# Shaping a nanobody against glycine cleavage system H protein 1

The target is glycine cleavage system H protein 1 from *Pseudomonas aeruginosa*, a small carrier protein involved in breaking down glycine. The site mixes oily strand and loop residues with several acidic side chains and a neighboring helix.

Target sequence: MSKLRFTTDHEWLRQDDDGLLTVGITAYAQDALGDVVFVQLPELGEHAAGSEVAVLESVKAASNILMPLDGEVVAINDALPDAPELVNQDPLGEAWFFRFRPADAGAWEKLLDQAAYDRLLNANADA

Starting nanobody: QVQLVESGGGLVQAGGSLRLSCAASGSVVSIALVGWYRQAPGKQRELVAAIRSNGIALYADSVKGRFTISRDNAKNTVYLQMNSLKPGDTAVYYCNLRLRENGKSYSYWGQGTQVTVSS

Structure prediction before any mutation:
């Protein structure tokens, strides 16, 4: 399955074959940030949902990446700190941030699907 | 492990120029970002200019065309050339070096240098 799910904080998640979830930021989020100058990735290990696990910095703003669900970070994308421009160039592909094992496999079902995320984006544009 | 020493700040009239320097010493490896930040009284610290690990310089919109960041790798020194200064550029300017080592990110800051632009 290549379908994505989303958070209200503009993160995308992709379910991998081994039960891990891959996390990045949406095209909307990278466009709002502008040119990314710095990426700090999470430490490996356990993180609570809502904790700040990564930092993005652009010439316009600093932003935090929040842990989407309770779980254990098991891998990070070592290419991102060396090439933060990937976040702008390929946010849904090469610029994945980290992979984690969710503590509750059922939590995936609570995430926004594409239609729900699109509605969130339309509501933000009207605000 | 890394020490940053800033210099070049001071008082200048609007329209004038200053050149800030930031000399780095210590074990400098795996640089992720070299940058200049500024903080005016009552405001949050903001990124002014940075050189990414790929060598590309980026600037805040408020300084584009007026400020130039550069780096002398032989001297481990970063510069900020500030031209056409405006009273709104008044702030403490900080040099920042971010690096990665053993899978961890580290951030080093200088003490800051005051820039004051009088009208």

Numbering runs sequentially along each chain, without an antibody scheme. All structures and outcomes here are computed, so real binding may differ. Each trial swaps nanobody residues in the incumbent, the best design so far.

## 1. What does a bigger side chain do at position 32?

A32V enlarges a CDR1 alanine that grazes target F38 and P81. The swap is predicted to be helpful and is kept. Valine only brushes target P81 and D82, so the contacts leave the gain unexplained.

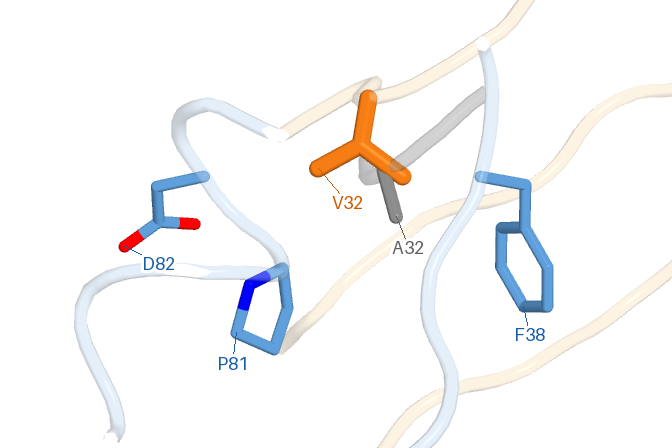
A32V beside target F38, P81 and D82, with the old side chain gray, the new one orange and the target's residues blue. Dashes in these pictures mark polar contacts in a single prediction; the text goes by what most predictions agree on, which may be fewer bonds.

## 2. Can tryptophan stand in for Y59?

Y59W changes a CDR2 tyrosine that just reaches target V59. It is predicted to be very harmful. No reliable binding pose emerges, and the tyrosine's faint contact offers no explanation.

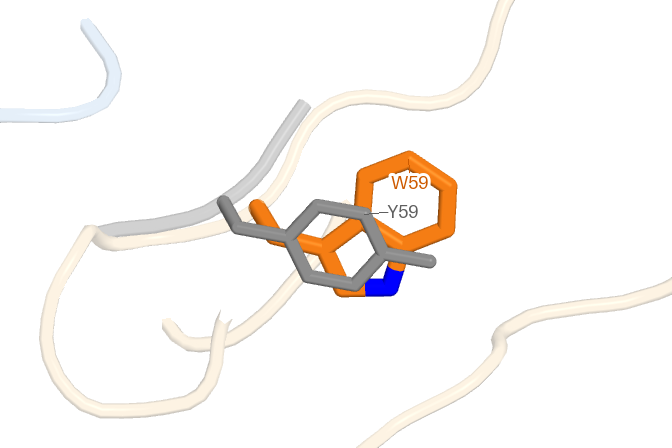
Y59W, with no target residue near enough to be drawn.

## 3. How does an amide fare at position 58?

L58Q replaces a CDR2 leucine resting against target D35 and V59. The prediction is severe harm, with no dependable pose. Polar glutamine is probably a poor partner for the greasy valine that leucine covers.

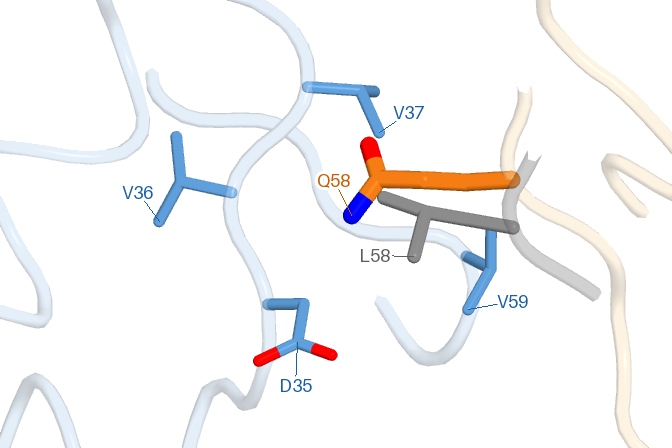
L58Q near target D35, V36, V37 and V59.

## 4. Are arginine and lysine interchangeable at 98?

R98K alters a CDR3 arginine that lies against target F38 and forms a salt bridge with target E57. This is predicted to be harmful.

Lysine keeps both interactions. Elsewhere, nanobody R52 gains contact with target P84, while nanobody S53 loses its hydrogen bond to target D82's backbone. Arginine's longer, flatter tip may position the nanobody better.

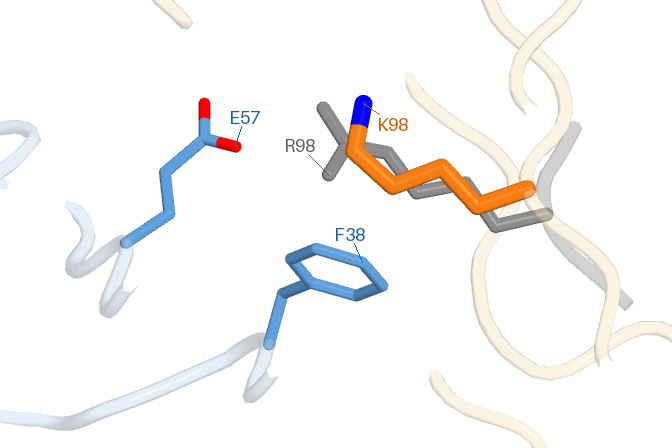
R98K with target F38 and E57.

## 5. What happens when all three CDRs change?

In V32I/Y59Q/R100W, the outgoing valine grazes target P81 and D82, and the tyrosine grazes target V59. The CDR3 arginine pairs with target D78 and leans on P81. The combination is predicted to be helpful and becomes the incumbent.

I32 nestles against target F38, P81 and D82, while Q59 stays peripheral. W100 trades the salt bridge for packing on target L41, I76, D78 and P81. More buried oily surface could explain the gain, but this trial cannot credit any single swap.

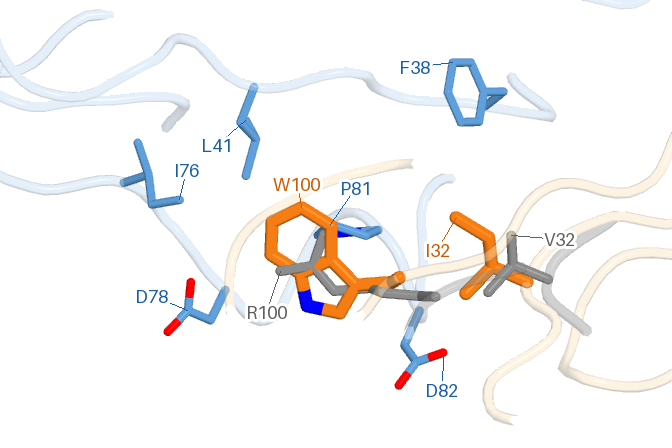
R100W and V32I among target F38, L41, I76, D78, P81 and D82.

## 6. What about smaller residues at 52, 98 and 100?

R52N/R98K/W100F changes three well-connected residues. CDR2's R52 hydrogen bonds to target V36's backbone, touches V37 and forms a salt bridge with E85. Nanobody R98 holds target F38 and E57, and W100 covers the patch around target I76.

Together they are predicted to be highly harmful, leaving no trustworthy pose. R98K already hurts alone, and the others' share is unknown.

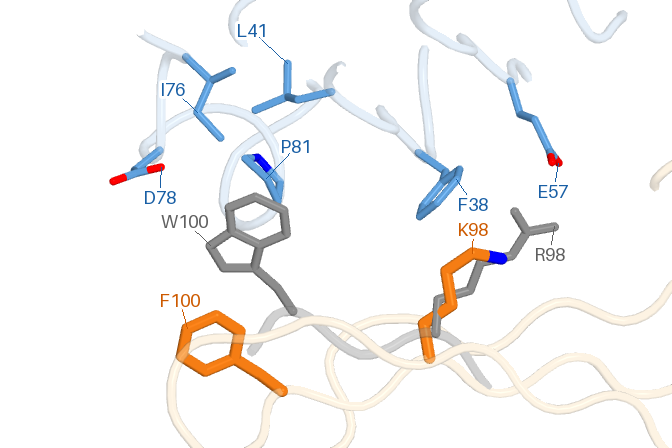
W100F and R98K overlaid on the incumbent's pose, near target F38, L41, E57, I76, D78 and P81.

## 7. How does a ring fare at position 105?

S105Y replaces a CDR3 serine whose only packing partner is target F38. Tyrosine is predicted to be helpful and is carried forward.

It spreads across target F38, V39, Q40, L41 and P81 and hydrogen bonds to the backbones of V39 and L41, although nanobody W100 slips off target D78. A broad ring with a polar tip likely suits this mix of oily side chains and exposed backbone.

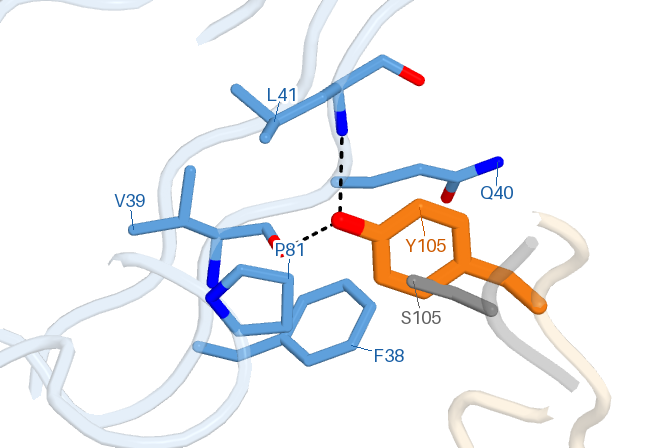
S105Y against target F38, V39, Q40, L41 and P81.

## 8. What does a negative charge do at 53?

S53E changes the CDR2 serine that hydrogen bonds to target D82's backbone. It is predicted to be strongly harmful. The bond disappears, glutamate only skims D82, and nanobody R52 leaves target V37. Repulsion between the two acids probably compounds the lost bond.

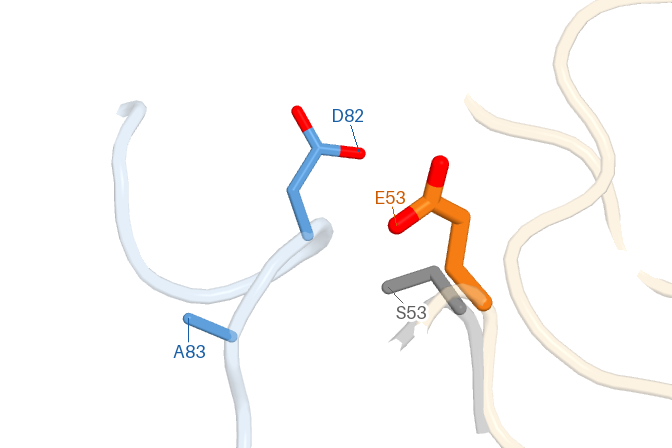
S53E beside target D82 and A83.

## 9. How do three swaps between similar residues add up?

A50G/R52K/Y105W involves a CDR2 alanine grazing target V37, the arginine on target V36, V37 and P84, and the tyrosine spanning target F38 to L41. The set is predicted to be very harmful, and no convincing pose remains. Tryptophan lacks tyrosine's hydroxyl, which may matter, but the three effects cannot be separated.

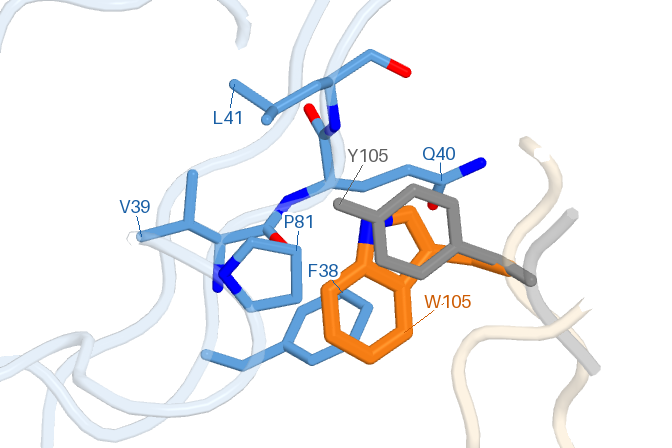
Y105W overlaid on the incumbent's pose, with target F38, V39, Q40, L41 and P81.

## 10. What if threonine, asparagine and leucine come in together?

I32T/S53N/Y105L replaces the isoleucine on target F38, P81 and D82, the serine bonded to D82, and the tyrosine bonded to target V39 and L41. The predicted harm is large.

N53 preserves the backbone bond, but T32 only brushes target P81 and D82. L105 retains just target F38 and Q40, with neither hydrogen bond. Thinner coverage at 32 and 105 is a plausible cause, though neither is isolated.

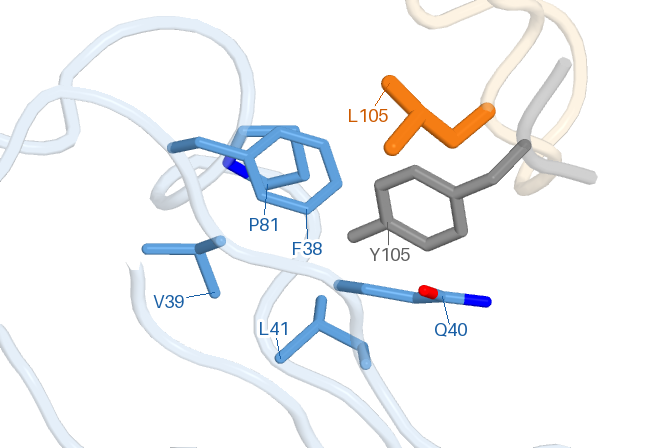
Y105L near target F38, V39, Q40, L41 and P81.

## 11. Is there room for more bulk?

I32Y/A50M/Y105W enlarges the alanine beside target V37 and two residues that both touch target F38 and P81. This trio is predicted to be severely harmful, with no credible pose. Crowding is possible. Y105W has now appeared in two poor combinations, but never alone.

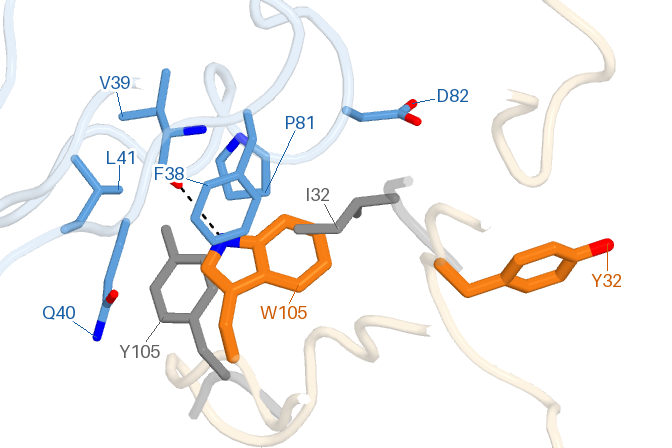
Y105W and I32Y around target F38, V39, Q40, L41, P81 and D82.

## 12. What does restoring three starting residues do?

I32A/Q59Y/Y105S removes the isoleucine and tyrosine that share target F38 and P81, plus the glutamine skimming target V59. The reversal is predicted to be very harmful, and the pose becomes unreliable. This variant is simply the starting design with R100W, so tryptophan alone appears unable to support the interface.

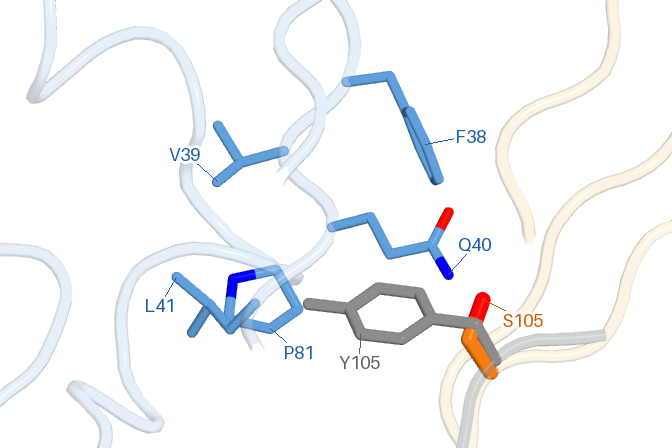
Y105S overlaid on the incumbent's pose, beside target F38, V39, Q40, L41 and P81.

## 13. How does phenylalanine compare with leucine at 33?

L33F changes a CDR1 leucine sitting on target V37. It is predicted to be harmless, though no better, so leucine stays. The ring adds target F38, but nearby contacts shuffle, with nanobody R52 leaving target V37 and L58 leaving target V59. Gains and losses may cancel.

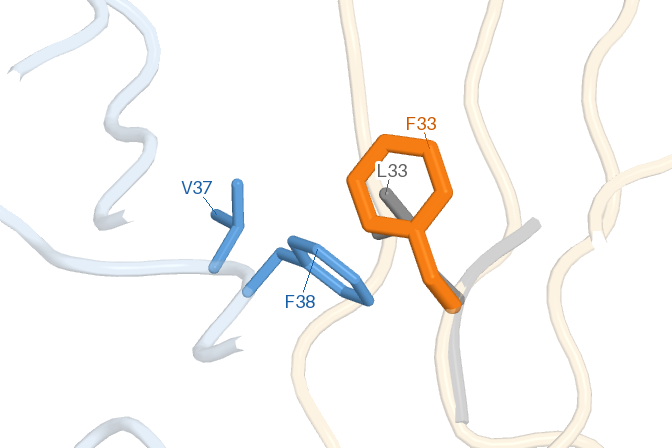
L33F with target V37 and F38.

## 14. What does position 52 do without its charge?

R52I replaces the arginine that hydrogen bonds to target V36's backbone and lies against V37 and P84. The swap is predicted to be about neutral, and the incumbent stands. Isoleucine gives up the bond but keeps both packing partners, suggesting that covering these nonpolar residues can be enough.

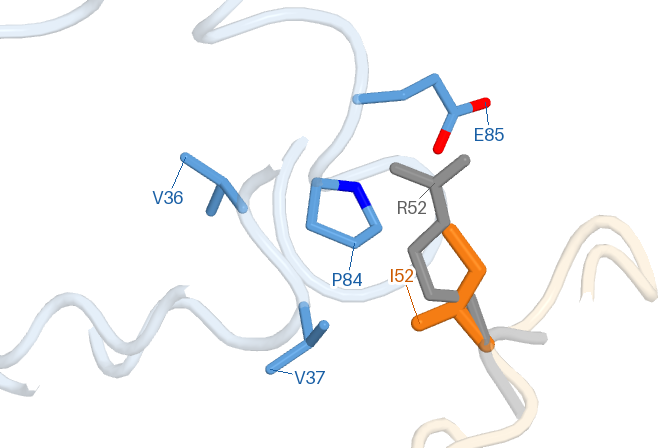
R52I near target V36, V37, P84 and E85.

## 15. Tryptophan or arginine at 100?

W100R restores the starting residue in place of a ring that now touches target I76 and P81. It is predicted to be helpful and is kept.

Arginine regains the salt bridge to target D78 and still rests on P81. Nanobody L33 picks up target F38, although I32 loses target P81 and D82, and Y105 loses its bond to target V39. With Y105 covering the neighboring oily patch, charge pairing may be worth more than a second ring.

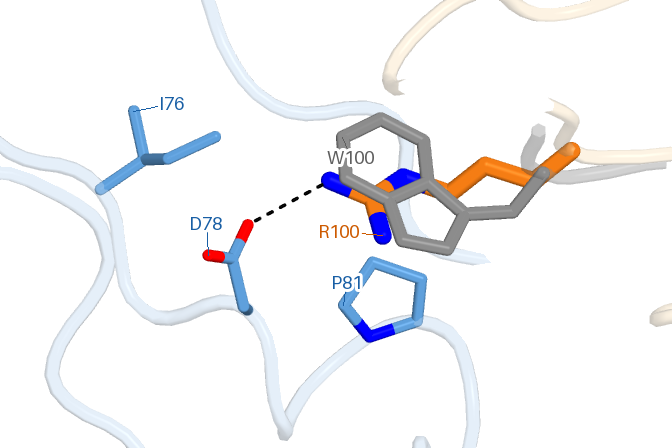
W100R beside target I76, D78 and P81.

## What this target wants

The best design differs from the start by A32I/Y59Q/S105Y. It is predicted to be far better, with a confidently modelled interface.

Final nanobody: QVQLVESGGGLVQAGGSLRLSCAASGSVVSIILVGWYRQAPGKQRELVAAIRSNGIALQADSVKGRFTISRDNAKNTVYLQMNSLKPGDTAVYYCNLRLRENGKYYSYWGQGTQVTVSS

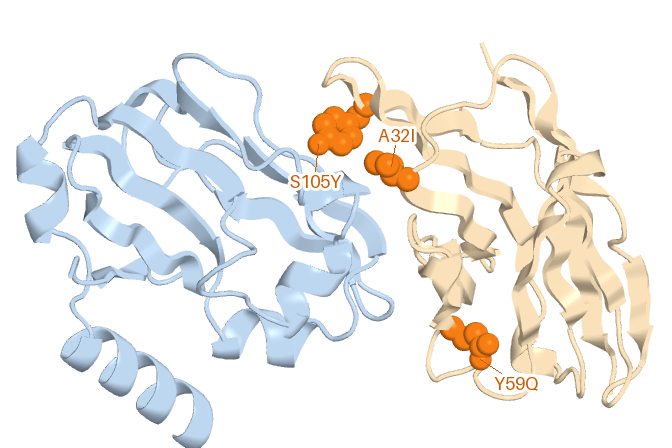
The final complex, with the target pale blue, the nanobody pale orange and side chains that differ from the start as orange spheres.

The predictions favor an oily center over target V37, F38 and V59, supplied by nanobody I32, L33, L47 and L58. Phenylalanine also serves at 33. Tyrosine at 105 has the clearest support, covering target F38, Q40 and P81 while bonding to L41's backbone.

Around that center, they favor arginines at 98 and 100 for target E57 and D78, with framework Y37 also bonding to E57. Serine at 53 suits target D82's backbone. Position 52 can be arginine or isoleucine, both covering target V37 and P84.

They argue against glutamate at 53, glutamine at 58, tryptophan at 59 and lysine at 98. Replacing Y105 or I32 also looks risky, although that evidence comes from combined swaps.